# Mutating a helical minibinder against a chemotaxis transducer

The target was a methyl-accepting chemotaxis sensory transducer from Aquificales, possibly a single domain of the full protein. Its site was a long helical surface, rich in isoleucine and leucine and bordered by charged residues.

Target sequence: MKHIEKINEIKKMVENIKKIAKQSNLLALNAAIEAARVGEMGKGFSVVAGEFRKLADDTNKIAAEIGIIVNELQQELEKLEEKCKEKDNI

Starting minibinder, 76 residues: SQEALKQSFIASFKGQLDILKALPDPSKLDKRVIKMLEKGIKLLEKHDGPLSKTIQDLIRAMIIIVNIHIDYVKAN

Structure prediction before any mutation:
């Protein structure tokens, strides 16, 4: 199975997604705080900022799950390759 | 359209989810892929409006993972 390049691509994508999601979460939090400071006129923006923060948090959680899966897949694929090498020595 | 493309991804992930949930003895890895698909489908179903670059990258990563996992299951 020739998935090593795809696995490395996913690992890079996961780290970038997590970084952007964490930055988006912080930005959304700061936006929600500023909206609260503005009072009544900021309430609509505060709700939108909160929803964006939840999306960023959910995105980060899924990216973390993908990272765990890709590490386990890599380990299982390495075990399969090791079994093939054992057969070749016979 | 982007909405049609999003719904196509959701349908494809749901199809794979059904296949994985039908496994008689799912491995720890199978269960993690199921959990990832459930969370990803839910996120996409709740998403309204254009797909950001980050969400598009998330979808692409999920597709790649699913395809590799299918090949692993077939080889094992």
């Amino acid at each position: 199975m020739k998935h090593i390049e795809k696995i490395n691509e996913i690992k890079k994508m996961v780290e970038n997604i997590k970084k952007i999601a964490k930055q988006s979460n912080l930005l959304a939090l700061n936006a929600a705080i500023e909206a609260a400071r503005v009072g009544e006129m900021g309430k609509g923006f505060s709700v939108v900022a909160g929803e964006f923060r939840k999306l960023a948090d959910d995105t980060n959680k899924i990216a973390a799950e993908i990272g765990i899966i890709v590490n386990e897949l890599q380990q299982e694929l390495e075990k399969l390759e090791e079994k093939c090498k054992e057969k070749d020595n016979i | 359209s982007q909405e049609a493309l999003k719904q196509s991804f959701i349908a494809s992930f749901k199809g794979q989810l059904d296949i994985l949930k039908a496994l008689p003895d799912p491995s720890k890895l199978d269960k993690r892929v199921i959990k990832m698909l459930e969370k990803g489908i839910k996120l996409l179903e709740k998403h309204d409006g254009p797909l950001s670059k980050t969400i598009q990258d998330l979808i692409r990563a999920m597709i790649i993972i699913v395809n590799i996992h299918i090949d692993y299951v077939k080889a094992n």

Binder helix 2 ran along the target from about K54 to L73. Binder helix 3 lay across two target segments, H3 to I17 and T59 to L80. All structures and outcomes here were computed, and none was tested experimentally.

Each candidate was made from the best design so far, initially the starting sequence. Mutations always refer to binder residues.

## Contacts along helices 2 and 3

The first candidate was V33->R, at a helix 2 valine that rested against target I69. Set against the starting design, it was predicted to be a far weaker binder. The binder adopted another pose, with its arginine against target L55. A long, charged side chain probably could not settle on the nonpolar spot that valine had covered.

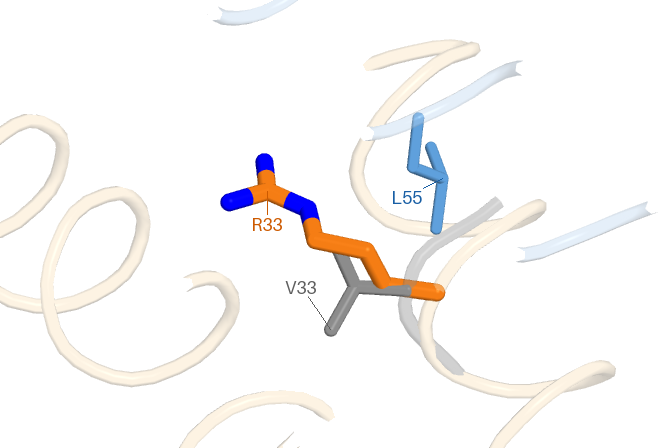
V33->R beside target L55, with the old binder laid onto the new pose, the old side chain in gray, the new one in orange and the target residue in blue. These views use one predicted model apiece and draw its polar contacts as dashes; the text goes by what most predictions agree on, which may be fewer bonds.

K39->Y + L58->R changed both helices. Binder K39 had touched target I62 and formed a salt bridge with target E65, while binder L58 sat among target I17, I62 and A63. In the model, the pair appeared to impair binding severely, and no reliable pose emerged. Burying a charge at position 58 was a plausible cause, though the lost salt bridge could also have contributed.

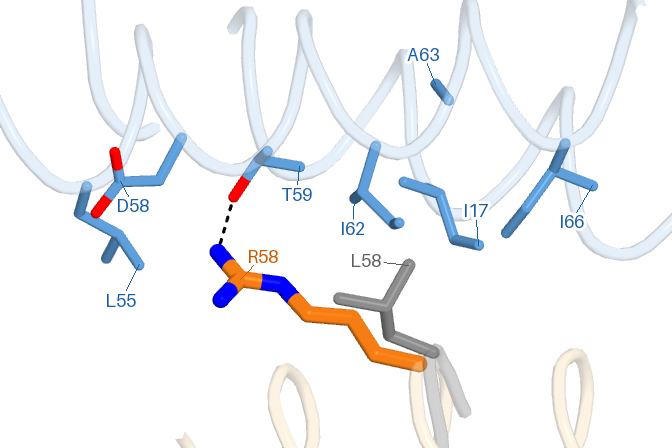
L58->R, with target residues including I17, T59, I62 and A63.

R60->M + I68->F altered helix 3, where binder R60 paired with target E9 and leaned on M13, and binder I68 met target H3 and L73. Predicted binding went down sharply. The model could not place this candidate with confidence. Methionine cannot make the salt bridge, and phenylalanine may have been too bulky, but the two effects were not separated.

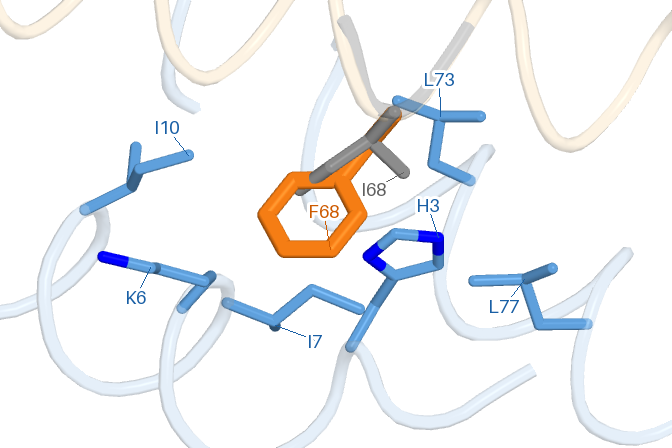
I68->F laid onto the earlier design's pose, with target residues including H3, I7, I10 and L73.

L29->Y replaced a helix 2 leucine that touched target L73. With this mutation in the binder, computed binding fell a long way. The pose changed, and the tyrosine lay against target L55 and D58, far along the site. The larger ring and its hydroxyl may have fitted poorly where leucine had been.

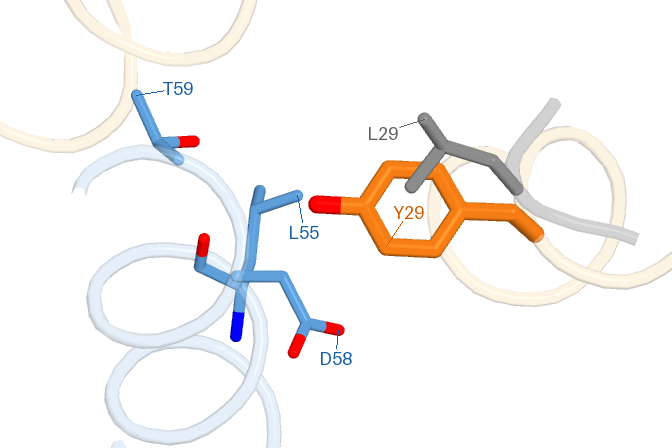
L29->Y near target L55, D58 and T59, with the old binder laid onto the new pose.

L58->V shortened the leucine that lay among target I17, I62 and A63. This variant was expected to bind far less tightly than the best design so far. Valine still reached target I17 and I62, but not A63. Helix 2 loosened too: binder V33 lost target I69, and binder L43 lost target L55 and I62. Leucine's length and shape seemed to help seat both helices.

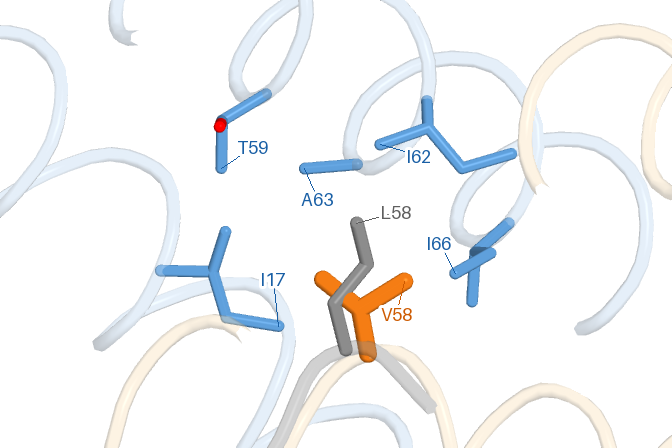
L58->V among target I17, T59, I62, A63 and I66.

R32->I removed a helix 2 arginine that lay along target I68, I69 and E72 and formed a salt bridge with that glutamate. The predicted outcome for binding was a large loss, with no dependable pose. Arginine can lay its carbon chain on nonpolar residues while its tip reaches an acid, a combination that probably suited this border of the site.

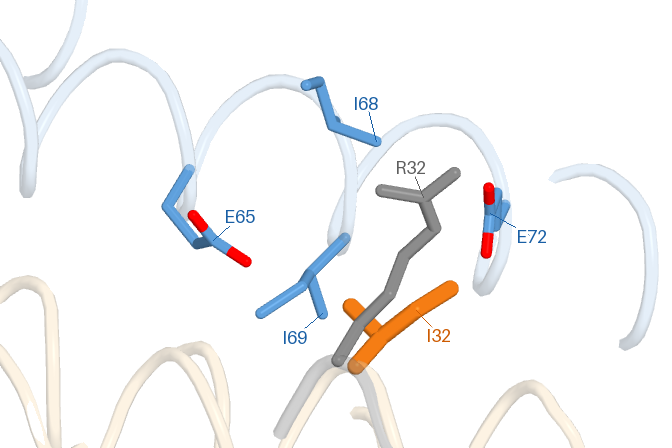
R32->I laid onto the earlier design's pose, beside target E65, I68, I69 and E72.

## The face of helix 3

I55->Q put a polar side chain early in helix 3, where isoleucine had contacted target T59. Against the best design so far, it was modeled as a weaker binder. Glutamine touched target L55 instead, and binder L58, A61 and Y72 gained contacts with target I66, M13 and L77, respectively. These additions did not explain the decline, which may have reflected the cost of partly burying an amide.

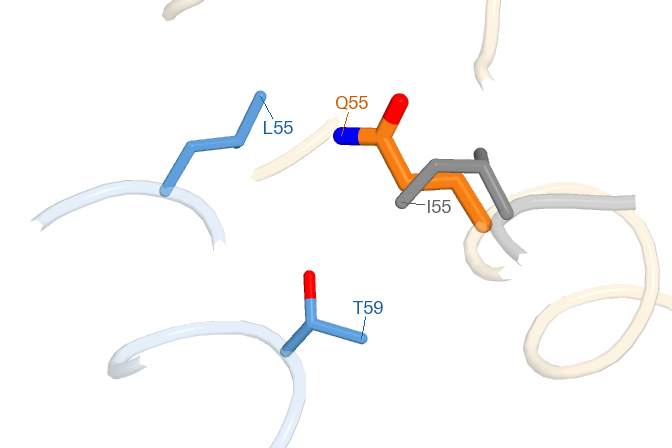
I55->Q with target L55 and T59.

F13->L + L58->A combined a helix 1 position that had no consistent target contact with the leucine facing target I17, I62 and A63. The modeled pair appeared to weaken binding greatly, and its placement was uncertain. Alanine probably left a hollow at position 58, in line with the valine result, although an effect from position 13 could not be excluded.

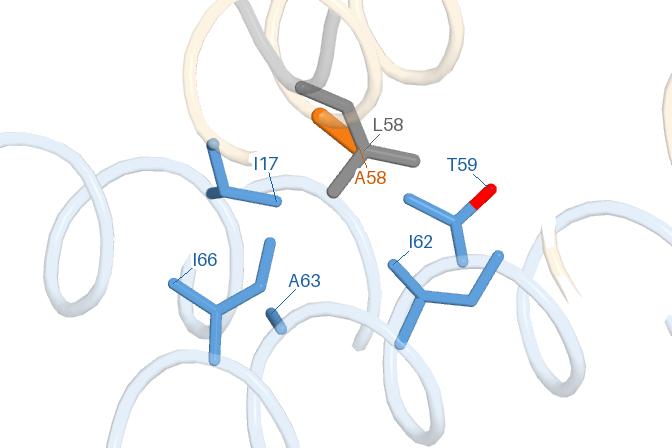
L58->A with target I17, T59, I62, A63 and I66.

L58->Q + A61->L changed the same leucine along with an alanine one turn away, which only grazed target M13 and I66. Predicted binding dropped steeply, and the model settled on no trustworthy arrangement. Either a polar amide in the nonpolar pocket or crowding at position 61 could have been responsible.

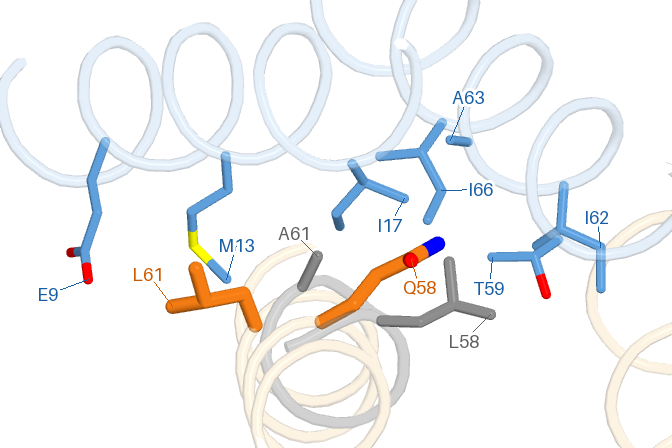
L58->Q + A61->L laid onto the earlier design's pose, with target residues including M13, I17, I62 and I66.

I65->V trimmed a carbon from a side chain that met target I10, I66, I69 and V70. With this mutation, computed binding went up, and the candidate became the best design so far. Valine kept contact with target I10 and I69. The reduced contacts did not explain the gain, but a smaller nonpolar residue may have let helix 3 sit more comfortably. I65->V was carried forward.

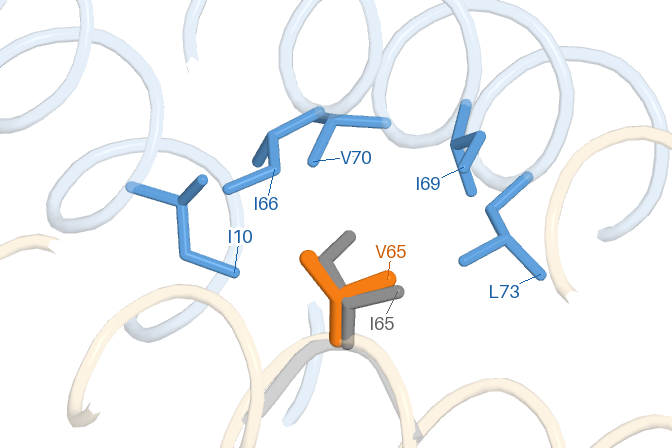
I65->V among target I10, I66, I69, V70 and L73.

## The middle of the interface

A61->W, made on top of I65->V, placed a large ring system where alanine had lightly brushed target M13 and I66. The variant was expected to bind less tightly than the best design so far. The binder moved, bringing its tryptophan against target I20, L27 and F52. There was probably too little room for it in the original pose, which would also fit the earlier candidate with leucine here.

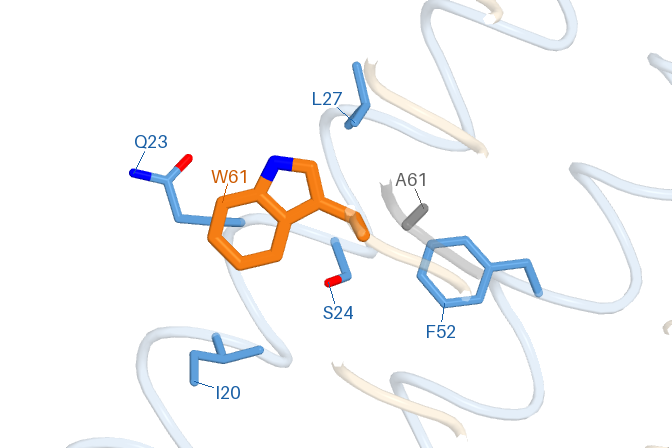
A61->W near target I20, L27 and F52, with the old binder laid onto the new pose.

G40->A added a methyl group to a helix 2 glycine that scarcely reached target I62. Compared with the best design so far, the predicted outcome for binding was a loss. The alanine contacted target V48 in a different pose. Alanine usually stabilizes a helix better than glycine, so the result suggested that tight packing left little space here.

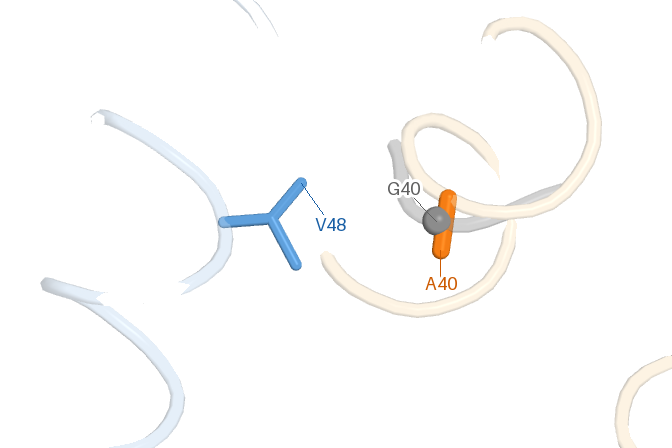
G40->A beside target V48, with the old binder laid onto the new pose.

F13->L + M62->E changed the helix 1 phenylalanine, which lacked a lasting target contact, and a helix 3 methionine that only skimmed target I62 and I66. Set against the best design so far, this was predicted to be a stronger binder, and both mutations were carried forward with I65->V.

Neither new residue engaged the target more than its predecessor. Elsewhere, binder L29, M36 and L58 gained contacts with target E72, E65 and T59, respectively. Binder R32 lost its packing and salt bridge with target E72, and binder R60 no longer rested on target M13. The binder's helices may have adjusted against one another, but neither mutation could be credited alone.

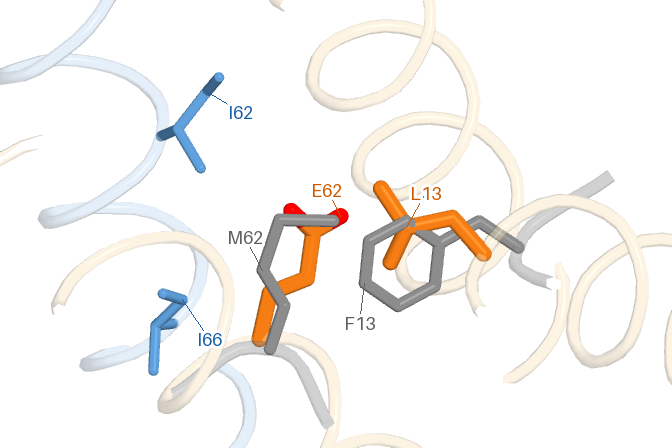
F13->L + M62->E, with target I62 and I66.

## The nonpolar strip and its borders

L29->Q + I55->E made two nonpolar positions polar. Binder L29 now touched target I69, E72 and L73, and binder I55 still met target T59. In the model, the pair appeared to impair binding badly. Glutamine lay against target E72 and hydrogen-bonded to it, but gave up I69 and L73. The new glutamate and binder H47 both contacted target L55. The hydrogen bond apparently did not repay the lost nonpolar packing, though each mutation's share was unknown.

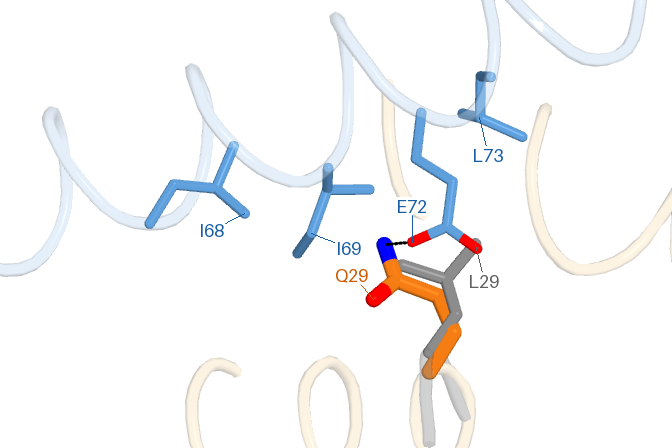
L29->Q with target I68, I69, E72 and L73.

L58->I + I64->V made two conservative changes in helix 3. Binder L58 contacted target I17, T59, I62 and A63, and binder I64 contacted target K6 and I10. Predicted binding went far down, leaving no credible pose. Isoleucine, like valine, branches next to the backbone and may not have filled leucine's pocket, although shortening position 64 could also have mattered.

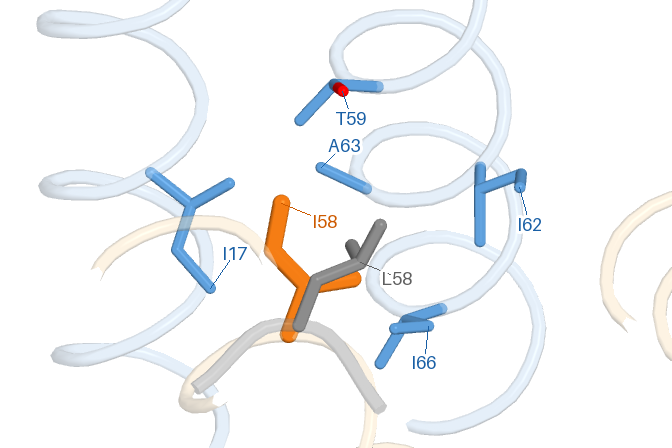
L58->I laid onto the earlier design's pose, among target I17, T59, I62, A63 and I66.

E62->R + D71->L replaced two binder acids, the first just within reach of target I62 and I66 and the second resting on target H3. With both mutations, computed binding fell heavily, and the binder could not be reliably positioned. The old contacts offered little explanation. The added positive charge or the bulk of arginine might have disturbed the binder's own packing.

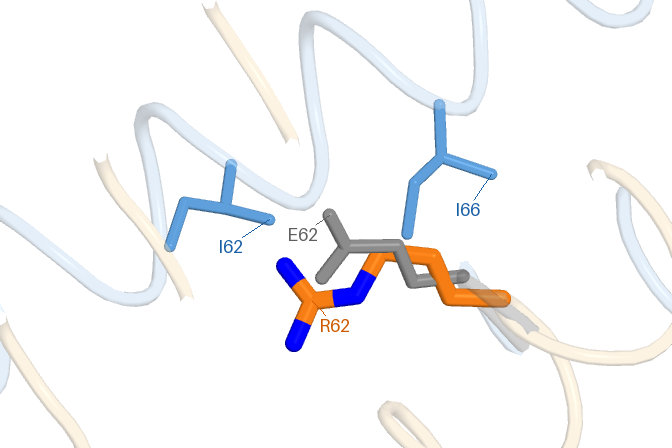
E62->R laid onto the earlier design's pose, near target I62 and I66.

M36->F exchanged a helix 2 methionine that lay across target E65, I66 and I69. The variant was expected to bind much less tightly than the best design so far. No well-defined complex was obtained. Flexible methionine could probably follow this uneven surface in a way that a rigid ring could not.

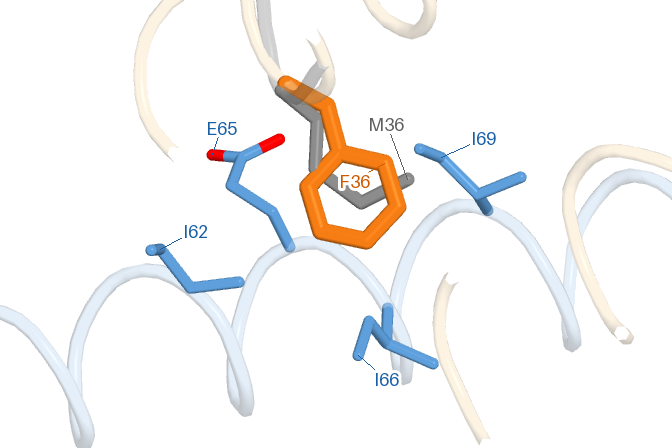
M36->F laid onto the earlier design's pose, with target I62, E65, I66 and I69.

## The interface as a whole

The best design overall carried F13->L + M62->E + I65->V. It was predicted to bind far better than the start, and its interface was modeled with confidence.

Final sequence: SQEALKQSFIASLKGQLDILKALPDPSKLDKRVIKMLEKGIKLLEKHDGPLSKTIQDLIRAEIIVVNIHIDYVKAN

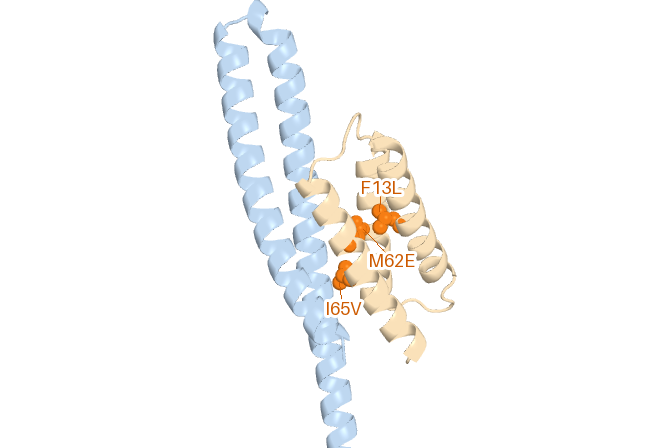
The whole final complex, with the target in pale blue, the binder in pale orange and the side chains that differ from the start as orange spheres.

The predictions favored a binder that covered the target's nonpolar strip with closely fitted, mostly aliphatic side chains. On helix 2, binder L29, V33, M36 and L43 followed the target from L73 back to L55. On helix 3, binder L58 sat between target I17 and I62, and every candidate that replaced it fared far worse, though only valine was tried alone. Isoleucine was preferred to glutamine at binder position 55. Valine was preferred to isoleucine at position 65, where it met target I10, I66 and V70 in the final model.

At the borders, the favored design used side chains with both nonpolar and polar parts. Binder R32 lay on target I68 and I69 and ended up paired with target E65, so its original partner, E72, seemed replaceable. Binder Y72, which was never varied, touched target L80 and hydrogen-bonded to target E76. Binder L13 and E62 were supported only as a pair.

The predictions argued against charged or polar residues at the nonpolar contacts, aromatic rings at binder positions 29 and 36, and extra bulk at binder G40 and A61. They favored keeping those last two small, with arginine at 32, flexible methionine at 36, leucine at 58 and valine at 65.